# Designing a minibinder for an HPt domain protein

An aspartate lies among arginines on a helical face of the target, an HPt domain-containing protein from Rhodobacterales. A 74-residue minibinder meets this face mainly through its third and fourth helices and the loop between them. All structures and binding effects described here are computed, not measured in a laboratory.

Target sequence: MAPVERPAMNTAQIETLCCDLGPNAAEDVVCRAMEELAQRLCIIQRQASAGPQEDMHKGLKALAAIADQIGLCTLSRVAHDVMTCIEYGDRVAEAATLARLTRTGERSLTELWDISAFSL

Starting binder: MSEYLEKLKELLEDPGISHESLQKLWDEGAEELPPSVQISFRYLAEGQQYIEEGEDDPSTEEEVEAFYNAVENN

A model of the two together, with the target as the first chain:
Amino acid sequence: MAPVERPAMNTAQIETLCCDLGPNAAEDVVCRAMEELAQRLCIIQRQASAGPQEDMHKGLKALAAIADQIGLCTLSRVAHDVMTCIEYGDRVAEAATLARLTRTGERSLTELWDISAFSL
Amino acid sequence: MSEYLEKLKELLEDPGISHESLQKLWDEGAEELPPSVQISFRYLAEGQQYIEEGEDDPSTEEEVEAFYNAVENN
Repeated sequence: MAPVERPAMNTAQIETLCCDLGPNAAEDVVCRAMEELAQRLCIIQRQASAGPQEDMHKGLKALAAIADQIGLCTLSRVAHDVMTCIEYGDRVAEAATLARLTRTGERSLTELWDISAFSL
Repeated sequence: MSEYLEKLKELLEDPGISHESLQKLWDEGAEELPPSVQISFRYLAEGQQYIEEGEDDPSTEEEVEAFYNAVENN
């Protein structure tokens, strides 16, 4: 597998959720967001093959917002990068950056899962 | 612009260009490139930084080709 950049996470965002909601409710929000991110990554891959590009762009925007909600900063950045490639019609950059989105998404969810497993 | 593009083409011929040199090229004129080309350039420069720090390069051949293709077509 191609390597991925080290995902950056904003732990202050997760701490804010815990302060606002309590730790049990914050964990539920994070788990639901992780499920939604995984689902949206799959949908985006199908849309890349079968398109329309407008639906893929909307899906990327939603994915970036969910990633921001739980502090997955690198994932959000790469999602915005794919959106930019779509907007400028750069199909070669779009395809390469979409592959990066997939790698980044899988790595980010794995790392967030590991942090949740060790939370104290 | 054409002077800047000539410098970028020299990048394609230098297999050992440092991250510092890539950052200087970015600072000289990347802002005038289309945003999708800027993304490809950034990934290349970040990849070189990873290499110089002794880490695995997160960039792929497809990402590098996206940058080279854009430079030749823009």

Each design mutates the incumbent, the best binder so far, and is compared with it.

## Design 1: R42D+P58Y+A70H

The complex bearing R42D+P58Y+A70H is likely far looser than the incumbent's, and no reliable pose emerges. Binder Arg42, on helix 3, originally forms a salt bridge with target Asp81, so an aspartate here plausibly turns attraction into repulsion. Loop residue Pro58, resting on target Glu5, and the noncontacting Ala70 also change, so the cause is uncertain.

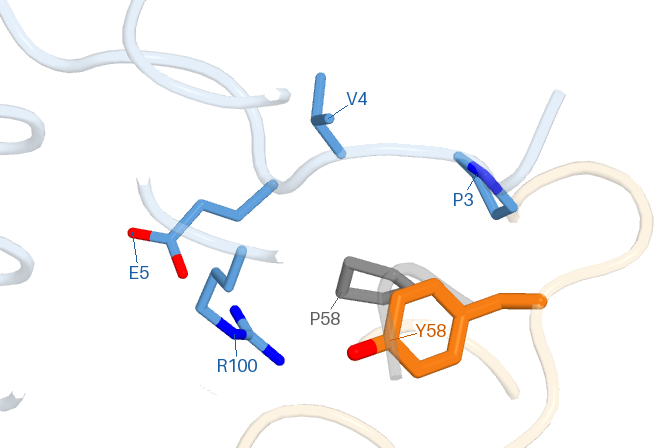
P58Y overlaid on the incumbent's pose near target Val4, Glu5 and Arg100, with the old side chain gray, the new one orange and target residues blue. Throughout, dashed lines are the polar contacts of just the one model drawn; the text goes by what most predictions agree on, which may be fewer bonds.

## Design 2: I39E+T60S

Following I39E+T60S, predicted binding is sharply reduced, with no dependable pose. Binder Ile39 lies against target Asp81 and Thr84, where glutamate would probably crowd one negative charge against another. Binder Thr60 only grazes the target.

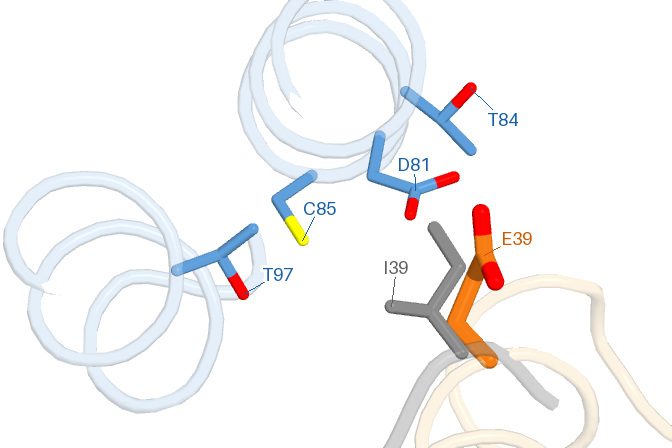
I39E overlaid on the incumbent's pose near target Asp81, Thr84 and Cys85.

## Design 3: L8I+S36T

The L8I+S36T mutant should bind less avidly than the incumbent. Threonine preserves binder Ser36's contact with target Cys85 and hydrogen bond to Asp90, and also reaches Tyr88. Binder position 8, in helix 1, stays off the interface. These contacts do not explain the decline.

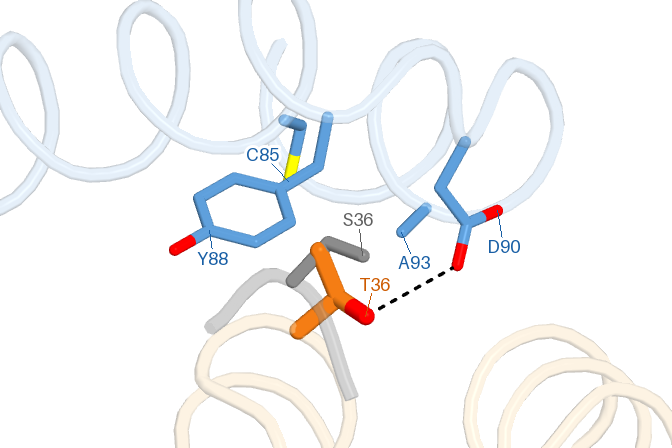
S36T beside target Cys85, Tyr88 and Asp90.

## Design 4: Y43W+E63R

With Y43W+E63R, the complex is likely looser. Binder Tyr43 hydrogen-bonds to target Asp81, while Glu63, on helix 4, pairs with target Arg100 and Arg103. Tryptophan loses the hydrogen bond, arginine loses both salt bridges, and the binder shifts. Either loss could matter.

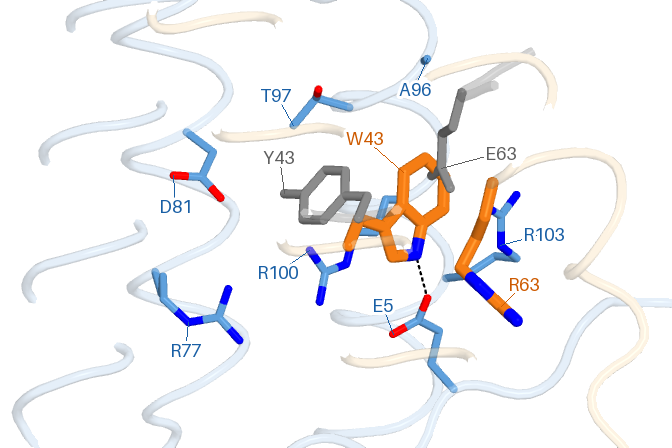
Y43W+E63R with target Asp81, Arg100 and Arg103.

## Design 5: S36Y+S40Y

After S36Y+S40Y, predicted binding falls steeply. The binder's new Tyr36 touches target Tyr88 but gives up Cys85 and the Asp90 hydrogen bond, while its Tyr40 merely brushes the surface. Position 36 may have too little room for a ring.

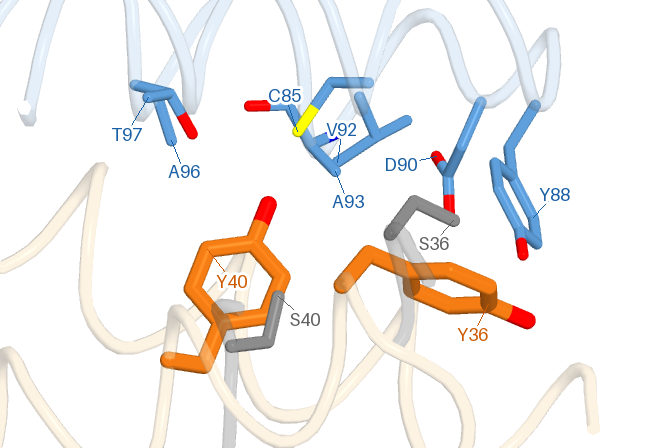
S36Y+S40Y near target Cys85, Tyr88, Asp90 and Ala93.

## Design 6: D57L+P58V

The D57L+P58V mutant should bind far less avidly, and its placement is uncertain. Binder Asp57 skims target Pro3, and Pro58 rests on target Glu5. Proline restricts the backbone, so replacing it may unsettle this loop.

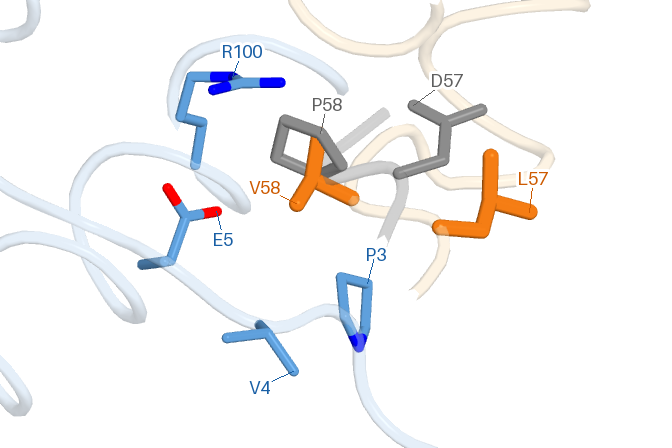
D57L+P58V near target Pro3, Val4 and Glu5.

## Design 7: G47S+E72M

The complex bearing G47S+E72M is likely tighter than the incumbent's. Neither position touches the target steadily, before or after. Elsewhere, binder Ser59 gains a hydrogen bond to target Arg100 and binder Thr60 settles against Arg103, although a few other contacts disappear. Replacing a flexible glycine may steady helix 3, but neither mutation is tested alone. This design becomes the incumbent.

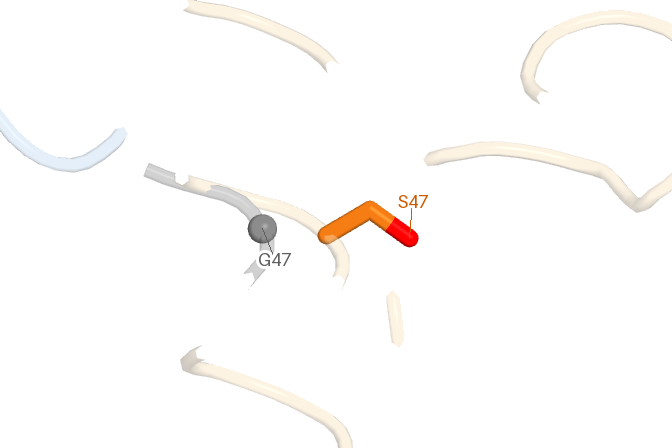
G47S, with no target residue close enough to draw.

## Design 8: S36D+Q49R

Following S36D+Q49R, predicted binding is greatly reduced and no reliable pose remains. Aspartate at binder position 36 would face target Asp90, probably exchanging a hydrogen bond for repulsion. Binder Gln49 has only a glancing contact with target Val4.

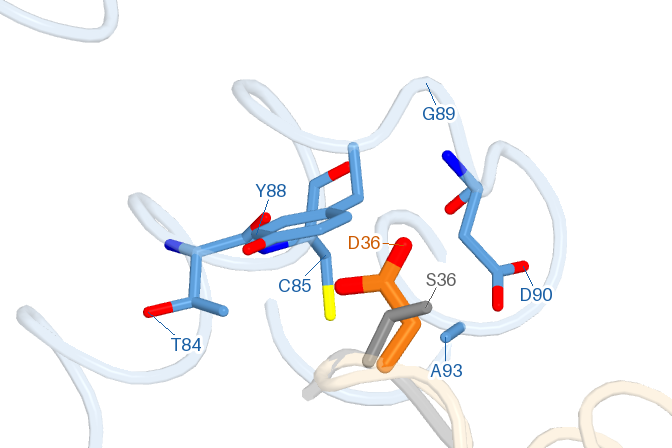
S36D overlaid on the incumbent's pose near target Cys85, Tyr88 and Asp90.

## Design 9: F41M+Y43L+A45G

The F41M+Y43L+A45G mutant should bind much less avidly. Binder Leu43 contacts target Thr97 and Arg100 but has no hydroxyl to offer Asp81. The binder loop also loses its hydrogen bonds, from Ser59 to target Arg100 and from the Pro58 backbone to Arg103. Positions 41 and 45 make no steady contact, though glycine could weaken helix 3.

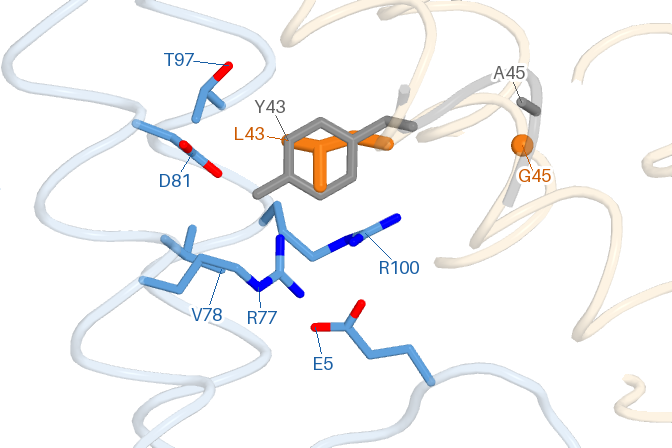
Y43L+A45G with target Asp81, Thr97 and Arg100.

## Design 10: H19F+A45G+T60V

With H19F+A45G+T60V, the complex is likely far looser. Binder position 19, on helix 2, loses its faint contact with target Met1. Valine at 60 only grazes target Arg103, which threonine lies against, and both loop hydrogen bonds vanish. Binder position 45 remains out of contact.

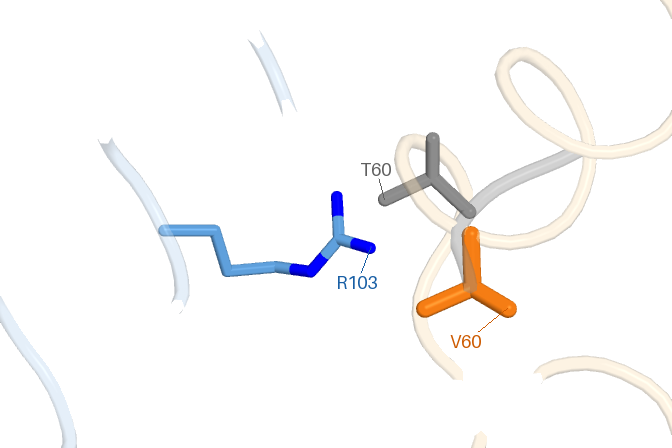
T60V beside target Arg103.

## Design 11: Y43H+E46Q+T60S

After Y43H+E46Q+T60S, predicted binding drops sharply. Binder His43 retains the hydrogen bond to target Asp81, but neutral Gln46 trades a salt bridge with target Arg77 for hydrogen bonds to Pro3 and Glu5. Binder Ser60 scarcely reaches target Arg103, and the loop's hydrogen bonds break.

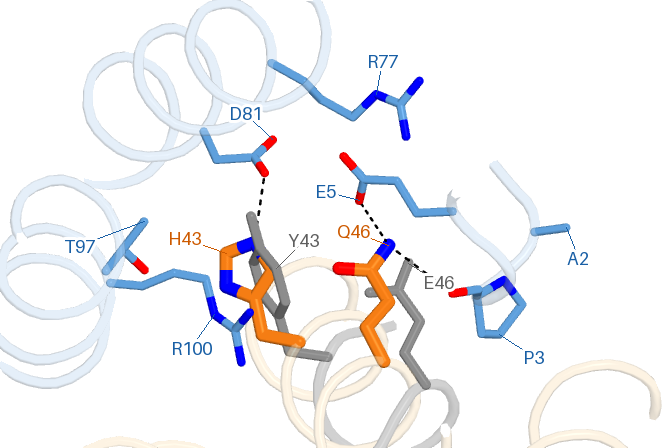
Y43H+E46Q with target Pro3, Glu5, Arg77 and Asp81.

## Design 12: Y43H+A66S

The Y43H+A66S mutant should bind far less avidly. Binder position 66 moves from target Ala96 to Val92 as the pose shifts, and the loop again loses its hydrogen bonds. Binder His43 still bonds to target Asp81, so that bond alone appears insufficient.

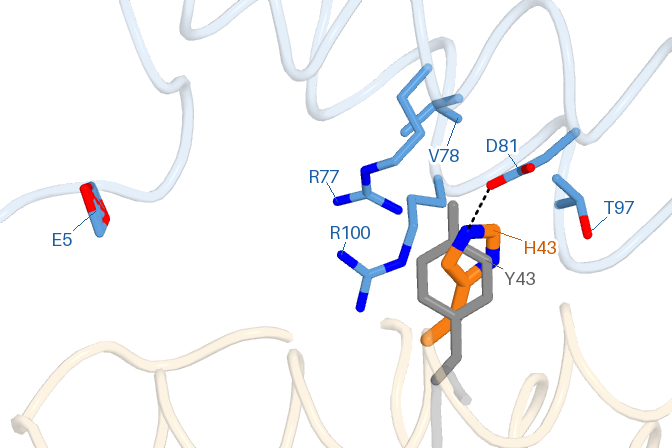
Y43H near target Asp81, Thr97 and Arg100.

## Design 13: R42L+E46K+E63D

The complex bearing R42L+E46K+E63D is likely much looser, with no trustworthy pose. All three binder positions form salt bridges in the incumbent. Leucine cannot pair with target Asp81, lysine would face the like charge of Arg77, and aspartate shortens the reach toward Arg100 and Arg103.

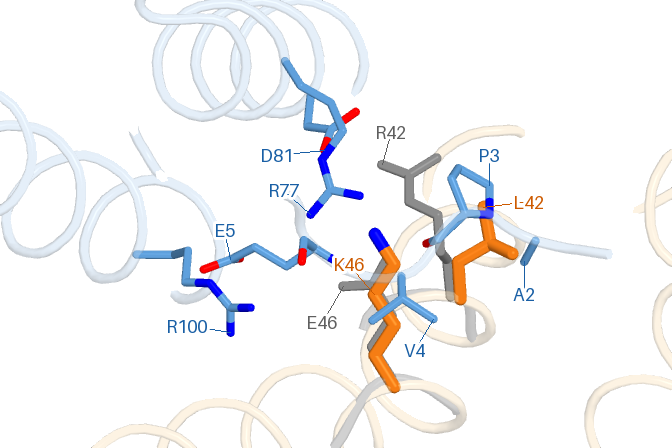
R42L+E46K overlaid on the incumbent's pose near target Arg77, Asp81 and Arg100.

## Design 14: H19F+A45G

Following H19F+A45G, predicted binding is greatly reduced. Neither new side chain holds a target contact, yet the pose shifts and the loop's hydrogen bonds disappear. Design 10 therefore does not need T60V to fare poorly. Glycine in the middle of helix 3 is a plausible cause, though not an isolated one.

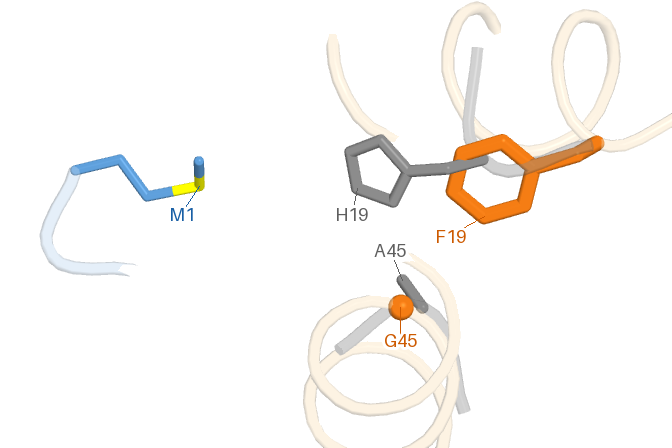
H19F+A45G with target Met1.

## Design 15: W26E+R42K+E63D

The W26E+R42K+E63D mutant should bind much less avidly. Binder Lys42 preserves the salt bridge to target Asp81, while the shorter Asp63 keeps target Arg103 but loses Arg100. Binder Trp26 has no steady target contact, but replacing this large hydrophobic residue with a charge may disturb the fold.

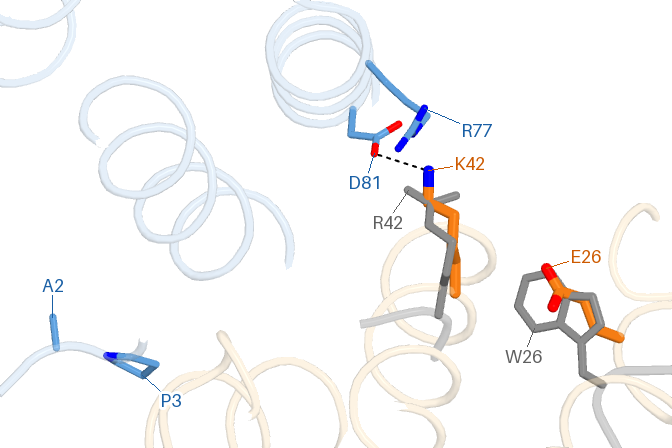
W26E+R42K with target Pro3, Arg77 and Asp81.

## Design 16: Y43I+L44A+Y50E

With Y43I+L44A+Y50E, the complex is likely far looser. Binder Glu50 abandons tyrosine's contact with target Val4 and pairs with Arg100 and Arg103. However, binder Ile43 loses target Asp81, the pose shifts, and the loop's hydrogen bonds break. Position 44 stays off the interface. New salt bridges evidently need not improve a design.

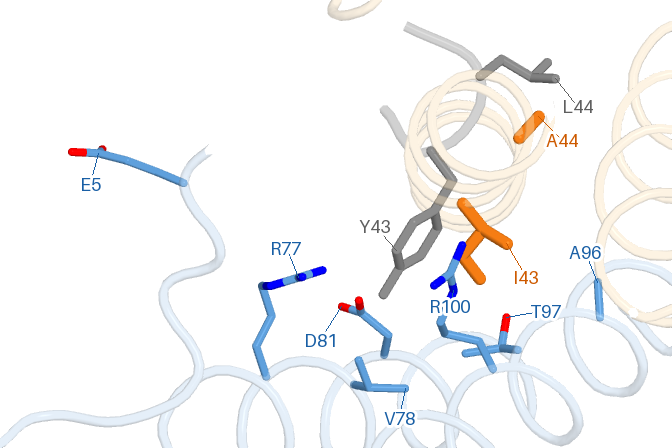
Y43I+L44A with target Asp81, Thr97 and Arg100.

## Design 17: S36W+E63Q+F67Y

After S36W+E63Q+F67Y, predicted binding falls steeply and no credible pose survives. Tryptophan may overfill binder position 36, and glutamine removes the charge facing target Arg100 and Arg103. Tyrosine adds a hydroxyl where binder Phe67 lies against target Ala96 and Thr97.

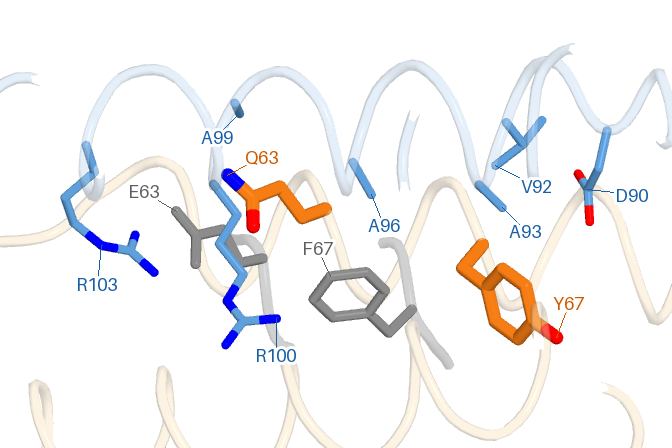
E63Q+F67Y near target Ala96, Arg100 and Arg103.

## Design 18: S18T+H19F+S36T

The S18T+H19F+S36T mutant should bind more avidly than the incumbent. Binder Phe19 now rests on target Met1, and Thr36 adds target Tyr88 while keeping Cys85 and Asp90. Binder Thr18 makes no steady contact. Binder Glu46 switches from target Arg77 to Arg100, and Thr60 leaves Arg103.

The added nonpolar contacts may help, but H19F and S36T both appear in poorer designs, so their value probably depends on context. All three mutations are kept.

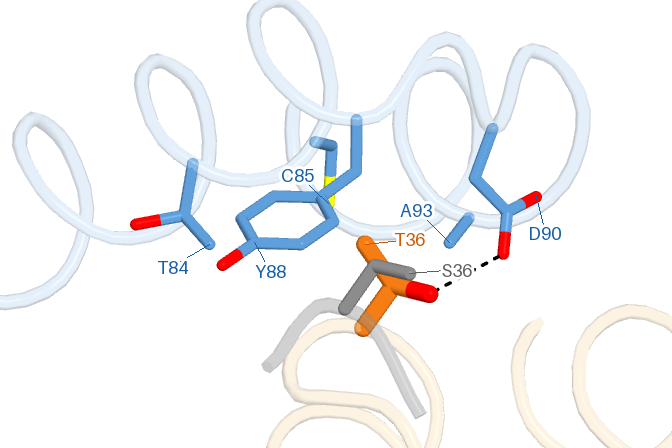
S36T beside target Cys85, Tyr88 and Asp90.

## What the target wants

Design 18 is the best overall, carrying S18T+H19F+S36T+G47S+E72M. It has a confidently modelled interface and is predicted to bind far better than the starting binder.

Final binder: MSEYLEKLKELLEDPGITFESLQKLWDEGAEELPPTVQISFRYLAESQQYIEEGEDDPSTEEEVEAFYNAVMNN

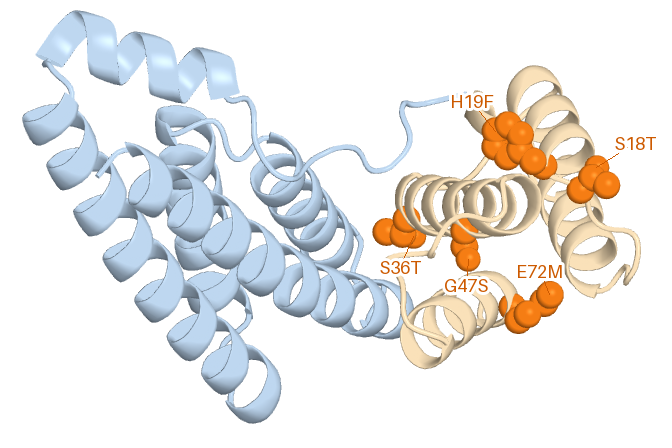
The final complex, with the target pale blue, the binder pale orange and side chains differing from the start as orange spheres.

Because every design combines mutations, preferences at single positions are inferences. On binder helix 3, the predictions favor a small hydroxyl residue at 36 for target Asp90 and a hydrophobic residue at 39 against Thr84. They also favor Arg42 and Tyr43 engaging target Asp81, with glutamate at 46 facing the neighboring arginines.

Around target Arg100 and Arg103, the preferred binder offers loop hydrogen bonds from Pro58 and Ser59 and the full reach of Glu63. Its Ala66, Phe67 and Ala70 cover the largely nonpolar patch from target Val92 to Thr97, while Phe19 and Trp26 meet target Met1.

The predictions disfavor acidic residues facing target Asp81 or Asp90, large rings at binder position 36, glycine within helix 3, and replacing Pro58, Tyr43 or Glu63.